Scientist: What is the target, and where does the binder sit on it?

Colleague: It is a GHKL domain-containing protein from Bacteroidota. The binder, a 72-residue minibinder, pairs its first strand with a target strand and rests its first helix against a neighbouring helix and loop.

Scientist: Here is the target sequence: MSEKFNVYEFYSQIEQENILLSYKGPVTDFLLTEFSNDIRTQLREERKAGKKVFSIFMELAQNVLYYSREMDGFDGGDKVGILAVIELDTCYKVMTGNMIPAESVPQLVAKCKKINSLDRDALRAYKRELRDSPPHSGSKGAGIGLVQVALTANNVLDAHMEQTDKDHYMFVLTVTVPKQ

And here is the starting binder: LTVEEQAEAQADQVLGIAKRLIREHSKRPEIIIILLLPLSQGREVVILLIAIRQPDGSYRINLSVKVQPSHR

In silico complex, binder last:
């Protein structure tokens, strides 16, 4: 039972990518501080692309933190947060996953679809619209952050929803950042 | 610091993060951390930490630290 598992060898055989960060567990303010420092350090030599990856990571990780707090009061089993930053030959991928209540799914799906349908000028107008709207509990920050992510990446939000039980979904978001 | 000492420092930091998460979130079934961090002299460290909650509420932590040539 003392066989050593080599995670690097495992990932090298399955994927041709470098994992800069892969995390599964509770997502807290403390964790985000630690991981943001790590991502900044790892990408310090990547100039423009590194700044974009860091910015996108921060926005998406804040969304995960927000939904983690919202789920604290639910009796929905394990509350799982997922954060990942992956380097490929021509791009980076920033990935997040978090649990959301089923009643939040329609609004979030509609928001992602709207963002993905808009060009850059329309996205800027939409961001302005969200900022100027009356305050709305919980959903305003998540929406504005996602619009900013799409603007920063100049790319679509690759969103997936997987039902985990009758009341909960896993929301997985992937954003691709070209290296240039 | 030597490359090995740098790797140990990074691993200690990751272990500290995991212990804090365990203390603050003692009902999570697992915590998994994989980090690829740059070191000096064209080296990097791969850190894998897996913390699995046991039936008695304690956590079993498996920490793997590997220094290797940088792939970038």
């Amino acid at each position: 039972m003392s066989e050593k598992f080599n995670v690097y060898e495992f990932y090298s055989q399955i994927e041709q990518e470098n994992i800069l960060l892969s995390y599964k567990g509770p997502v807290t303010d403390f964790l985000l501080t630690e991981f943001s420092n790590d991502i900044r350090t790892q990408l310090r030599e990547e100039r423009k692309a590194g700044k974009k990856v860091f910015s996108i990571f921060m926005e998406l990780a804040q969304n995960v933190l927000y939904y983690s707090r919202e789920m604290d009061g639910f009796d929905g089993g394990d509350k799982v947060g997922i954060l990942a930053v992956i380097e490929l030959d021509t791009c980076y991928k920033v990935m997040t996953g978090n649990m959301i209540p089923a009643e939040s799914v329609p609004q979030l799906v509609a928001k992602c679809k709207k963002i993905n349908s808009l060009d850059r000028d329309a996205l800027r107008a939409y961001k302005r619209e969200l900022r100027d709207s009356p305050p709305h509990s919980g959903s305003k920050g998540a929406g504005i952050g996602l619009v900013q992510v799409a603007l920063t990446a100049n790319n679509v939000l690759d969103a997936h929803m997987e039902q985990t039980d009758k009341d909960h979904y896993m929301f997985v978001l992937t954003v691709t950042v070209p290296k240039q | 610091l030597t490359v090995e000492e740098q790797a140990e420092a990074q691993a200690d930091q990751v272990l500290g993060i995991a212990k804090r998460l365990i203390r603050e979130h003692s009902k999570r079934p697992e915590i998994i951390i994989i980090l690829l961090l740059p070191l000096s002299q064209g080296r990097e460290v791969v850190i894998l930490l897996i913390a699995i909650r046991q039936p008695d509420g304690s956590y079993r932590i498996n920490l793997s630290v590997k220094v290797q040539p940088s792939h970038r």

What are the comparisons based on?

Colleague: Every structure and outcome is computed, and none is measured in an assay. Each variant is compared with its parent, the best design up to that point.

Scientist: Should I prioritize L48G when choosing which binders to make?

Colleague: Yes, predicted binding rises, and this variant becomes the parent. L48, on the binder's second strand, lies against target F5, whereas glycine makes no lasting contact with the target. Losing that contact doesn't explain the gain.

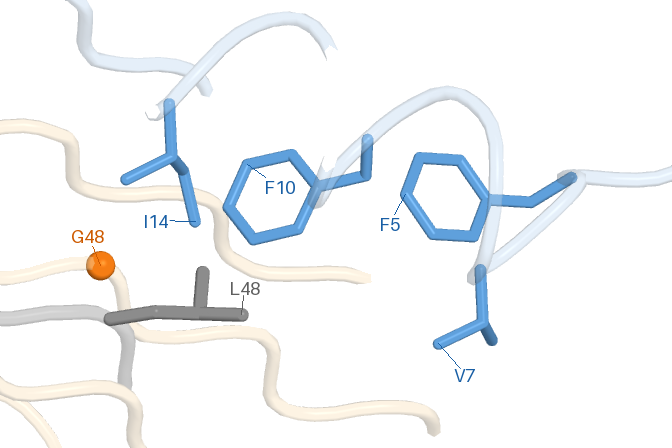
L48G near target F5, V7, F10 and I14, with the old side chain gray, the new residue orange and target residues blue. These views use one predicted model apiece and draw its polar contacts as dashes; only those that persist from model to model count as bonds in the text.

Scientist: True or false: with L36F, the binder no longer binds as well as the parent.

Colleague: True, it is predicted to bind less well. The backbone of L36, on the first strand, hydrogen-bonds to target L20 and Q42. Phenylalanine reaches target Y11 and I19, but the L20 bond goes, as does binder L35's contact with target D38. The ring may disturb how the strand sits.

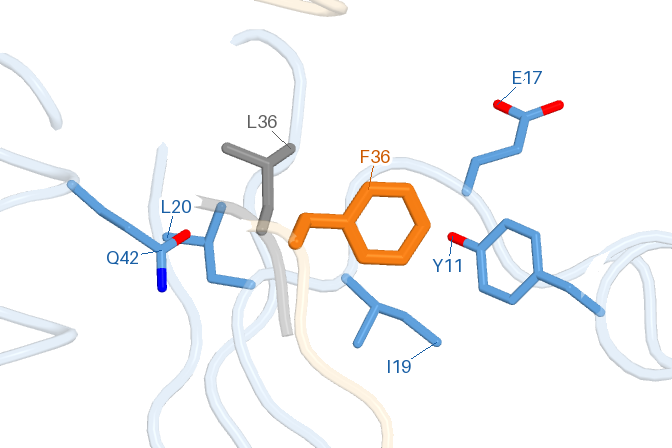
L36F with target Y11, I19, L20 and Q42.

Scientist: How would you characterise the impact of H71S on the bound state?

Colleague: The modelled bound state is destabilised. H71, in the binder's tail loop, hydrogen-bonds to target E87, while serine bonds to target N18 instead. The shorter side chain apparently makes a poor trade.

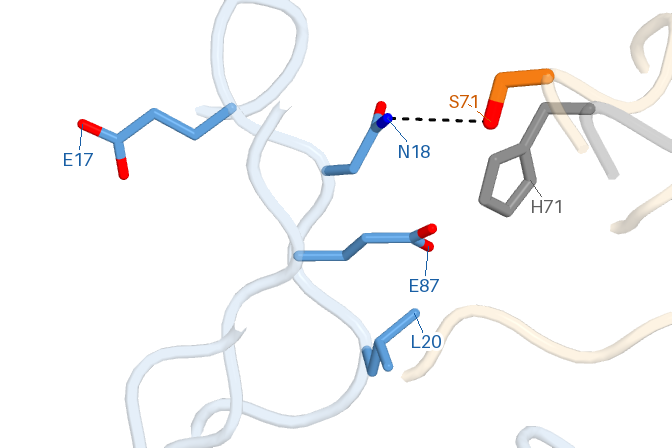
H71S with target N18 and E87.

Scientist: Characterise the effect of L35S on binding.

Colleague: Very unfavourable: predicted binding suffers badly. From the first strand, leucine nestles against target L21 and D38, but serine only grazes target L20 and L21. Binder E30 gains packing against target K24, which seems too little to replace the lost hydrophobic surface.

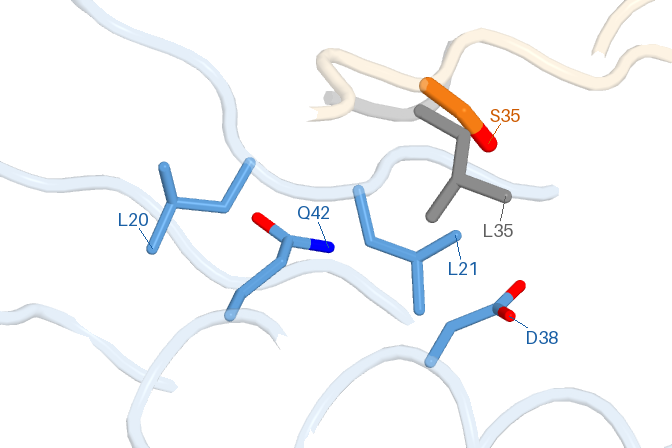
L35S with target L20, L21 and D38.

Scientist: Does L36Y weaken the interaction?

Colleague: Yes, it greatly weakens the predicted interaction. Tyrosine keeps the backbone bonds to target L20 and Q42 and adds contact with I19, yet binder L35 loses target D38 and binder R28 loses target V80. Since both aromatics fare poorly here, ring bulk is a likelier cause than a broken L20 bond.

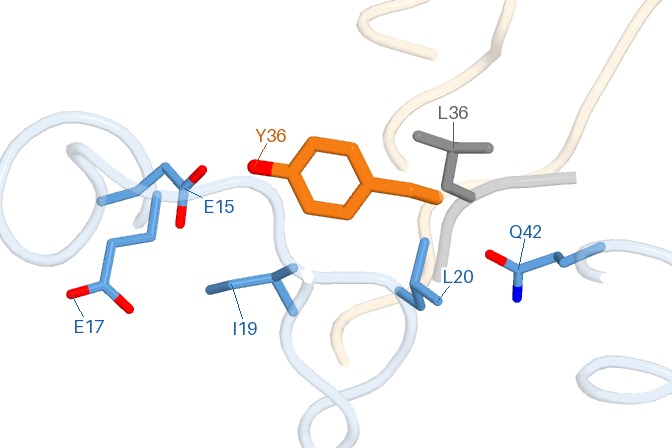
L36Y with target I19, L20 and Q42.

Scientist: Should I put I34R high on my list?

Colleague: Yes, predicted binding rises sharply, and the mutation is carried forward with L48G. This first-strand position keeps its backbone bond to target S22, while its packing shifts from target F10 and S22 to I14 and I19. Arginine also hydrogen-bonds to the I19 backbone, and binder H71 now touches target N18. The longer reach plausibly helps.

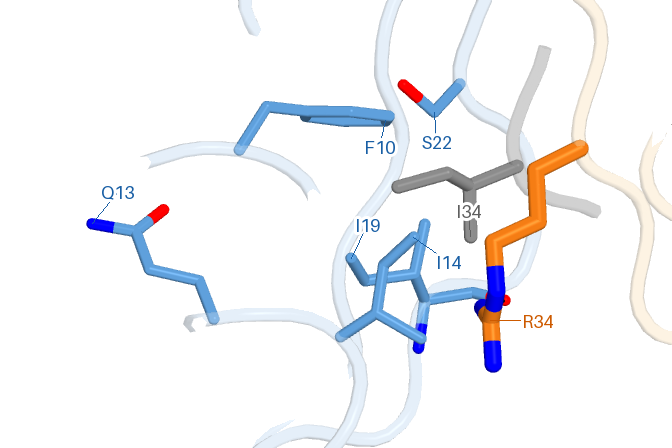
I34R with target F10, I14, I19 and S22.

Scientist: True or false: the L35Y variant binds less well than this new parent.

Colleague: True, it is expected to bind far less well. Tyrosine keeps leucine's contact with target L21, adds F35 and D38, and hydrogen-bonds to D38. Those contacts don't account for the drop, but together with serine, the result suggests a space suited to a medium-sized hydrophobic residue.

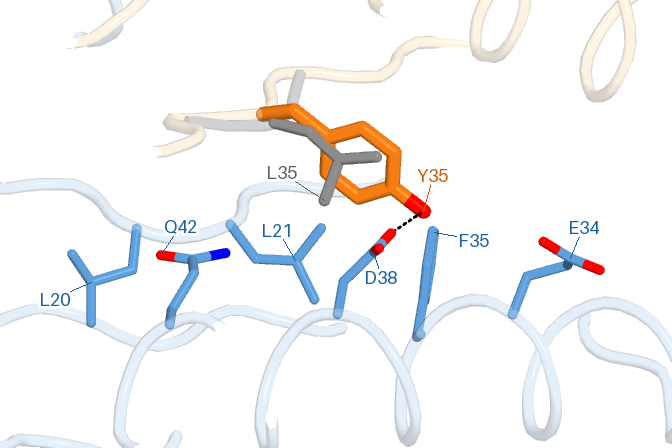
L35Y with target L21, F35 and D38.

Scientist: What does P38S do to the bound state?

Colleague: It strongly destabilises the modelled complex. Proline, late in the first strand, sits against target T41, and with serine the binder can't be placed reliably. Proline's ring restricts the backbone as well as offering a nonpolar surface, and either could matter.

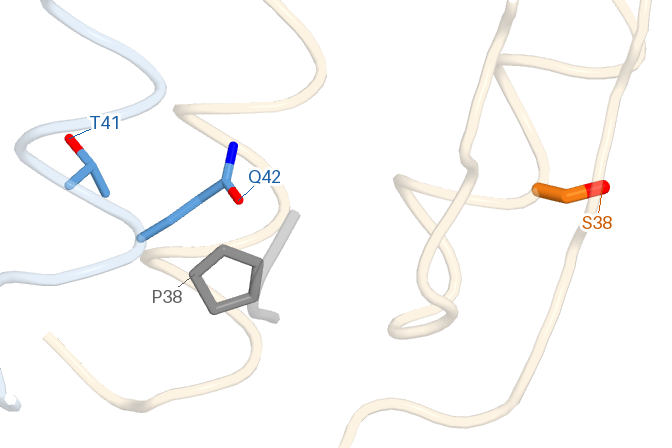
P38S overlaid on the parent's pose, with target T41 and Q42.

Scientist: How would you describe the effect of E30I?

Colleague: Unfavourable, with a large loss in computed binding. E30, early in the first strand, forms a salt bridge with target K24, while isoleucine only brushes K24 and G25. An uncharged side chain can't pair with the lysine's charge, which probably explains the loss.

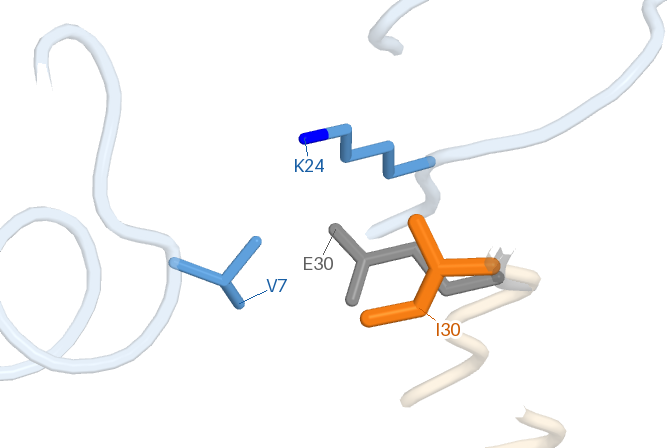
E30I with target V7 and K24.

Scientist: Does I33K loosen the binder's hold?

Colleague: Yes, the predicted interaction is much weaker. I33, on the first strand, presses against target Y23, and the lysine variant has no dependable bound arrangement. A charge is probably unwelcome in that hydrophobic contact.

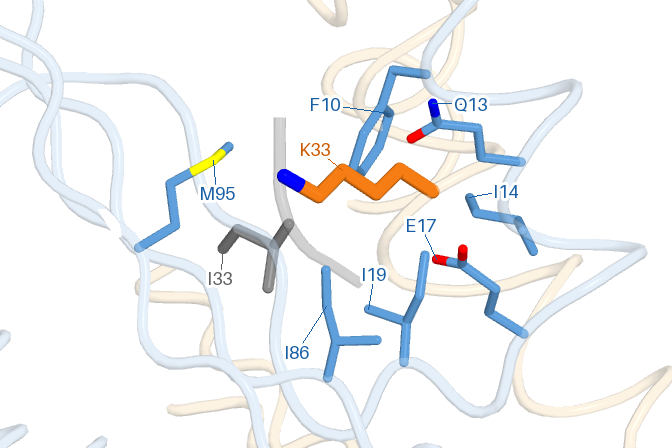
I33K overlaid on the parent's pose, with target F10, I14, I19 and M95.

Scientist: Should I prioritize I33H?

Colleague: No, deprioritize it; predicted binding falls steeply. The binder's placement is again uncertain, so there are no new contacts to trust. Histidine is often neutral, but its flat, polar ring seems a poor substitute for isoleucine against target Y23.

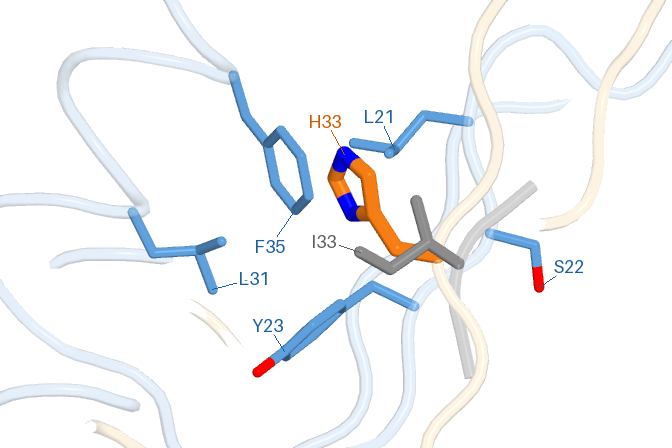
I33H overlaid on the parent's pose, with target Y23, L31 and F35.

Scientist: True or false: I33R leaves the binder weaker than the parent.

Colleague: True, far weaker in the prediction, and no reliable pose emerges. Arginine, lysine and histidine all bring polar groups to where isoleucine meets target Y23, which suggests that this position needs a nonpolar side chain.

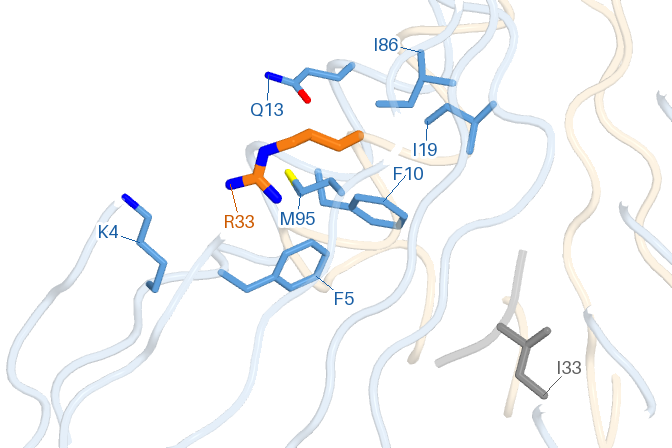
I33R overlaid on the parent's pose, with target F5, F10, I19 and M95.

Scientist: What is the impact of R34V on the bound state?

Colleague: It is predicted to be destabilised, so arginine stays. Valine keeps the backbone bond to target S22 and touches target Q13, I19 and S22, but gives up I14 and the hydrogen bond to I19. Binder H71 also loses target N18. Despite added packing elsewhere, a short, branched side chain seems less suitable here.

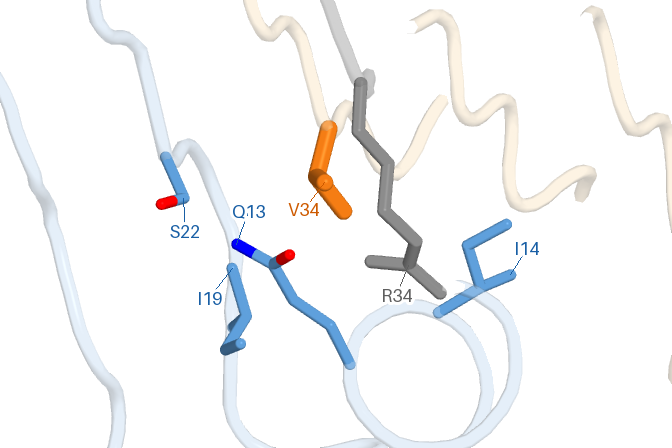
R34V with target Q13, I14, I19 and S22.

Scientist: Characterise the effect of L21T.

Colleague: Strongly unfavourable for predicted binding. Binder L21, on the first helix, leans on target Y23, the ring that binder I33 also meets. The threonine variant can't be positioned with confidence; a smaller, more polar residue may leave that hydrophobic cluster underfilled.

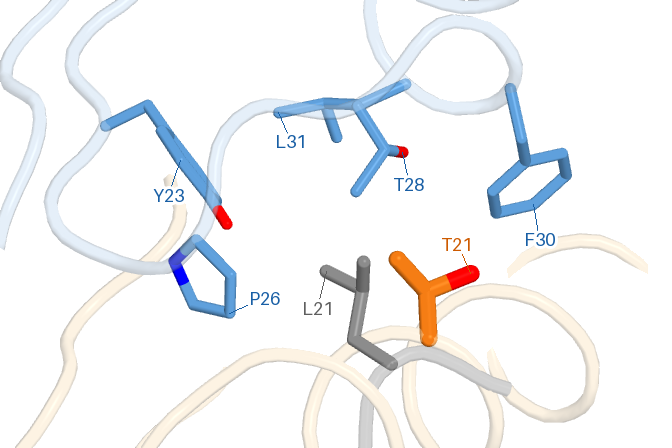
L21T overlaid on the parent's pose, with target Y23, P26 and L31.

Scientist: Does L36Y weaken the interaction now that the parent carries R34?

Colleague: Yes, the computed loss is again large. The parent has its backbone bonds to target L20 and Q42, whereas this time the variant lacks any trustworthy pose. Tyrosine appears ill suited with either isoleucine or arginine at binder position 34.

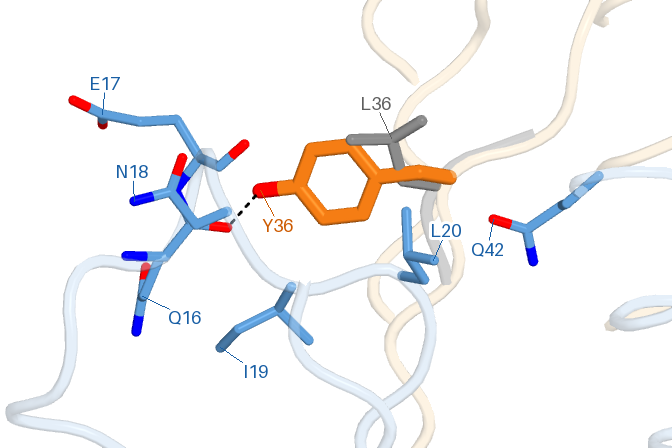
L36Y with target N18, I19, L20 and Q42.

Scientist: Does R20W deserve priority?

Colleague: No, expected binding falls a long way. R20, on the first helix, lies against target F30. Tryptophan keeps F30 and adds target T28, and binder L21 gains target L31, but binder I17 loses target F30 and E34. The bulky ring may shift the helix at its neighbour's expense.

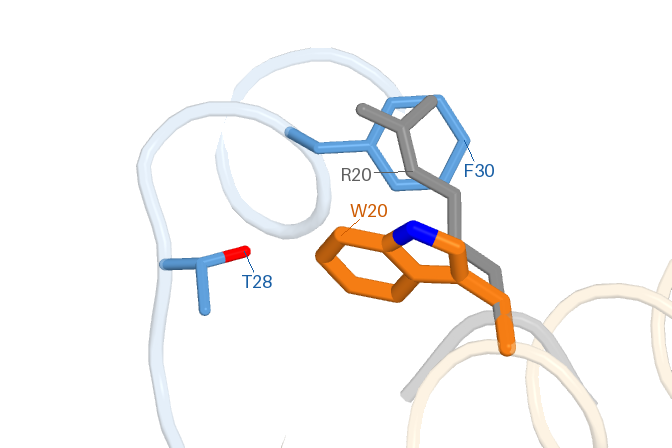
R20W with target T28 and F30.

Scientist: True or false: with Q13R, the binder no longer binds as well as the parent.

Colleague: False; it is predicted to bind better, and it becomes the parent. Glutamine, on the first helix, hardly reaches target E34, while arginine forms salt bridges with target E34 and D38. Binder L36 also gains packing against target L20. A long, positive side chain likely suits these acids, which sit a helical turn apart.

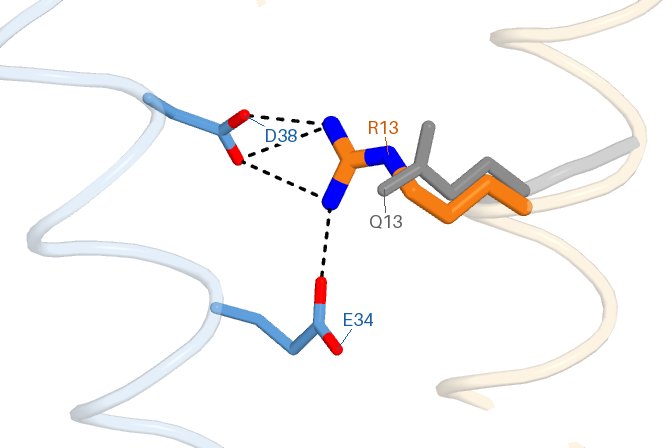
Q13R with target E34 and D38.

Scientist: How does R34M affect the bound state?

Colleague: Its predicted stability is about the same, so the parent keeps arginine. Both residues touch target I19 and keep the backbone bond to target S22, and methionine also meets target F10, Y11 and I14. Set beside isoleucine and valine, that suggests length and flexibility matter more here than charge.

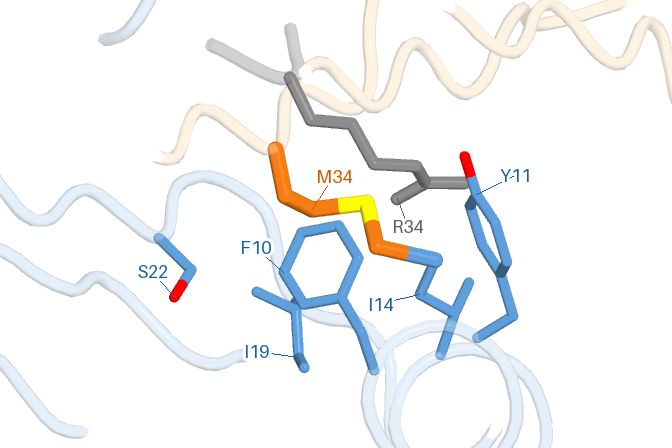
R34M with target F10, Y11, I14, I19 and S22.

Scientist: Which design comes out best overall?

Colleague: The one carrying L48G, I34R and Q13R. It is predicted to bind far better than the start, with a confidently modelled interface. Its sequence is: LTVEEQAEAQADRVLGIAKRLIREHSKRPEIIIRLLLPLSQGREVVIGLIAIRQPDGSYRINLSVKVQPSHR

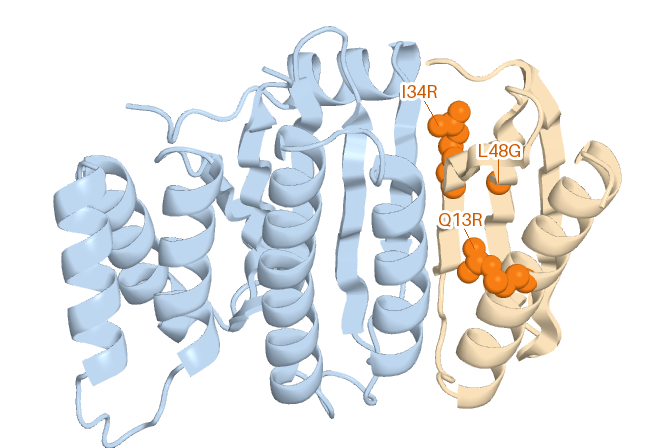
The final complex, with the target pale blue, the binder pale orange and side chains that differ from the start as orange spheres.

Scientist: So what does this target want from a binder?

Colleague: The predictions favour a strand whose backbone at binder positions 32, 34 and 36 pairs with target K24, S22 and L20. Along it, they prefer an acid at 30 for target K24, isoleucine at 33 for target Y23, leucines at 35 and 36, and proline at 38 by target T41. Position 34 does best with a long, flexible side chain, arginine or methionine, lying against target I19.

On the binder's helix, they favour arginine at 13 for target E34 and D38, I17 and R20 against target F30, and leucine at 21 against target Y23. Elsewhere, histidine at 71 suits target E87, and glycine beats leucine at 48 for no clear reason.

They argue against polar residues at binder positions 21 and 33, serine at 35, 38 or 71, and aromatic rings at 20, 35 or 36. Those rings can add contacts and still lower predicted binding, so fitting the existing strand and helix appears to matter more than touching more of the target.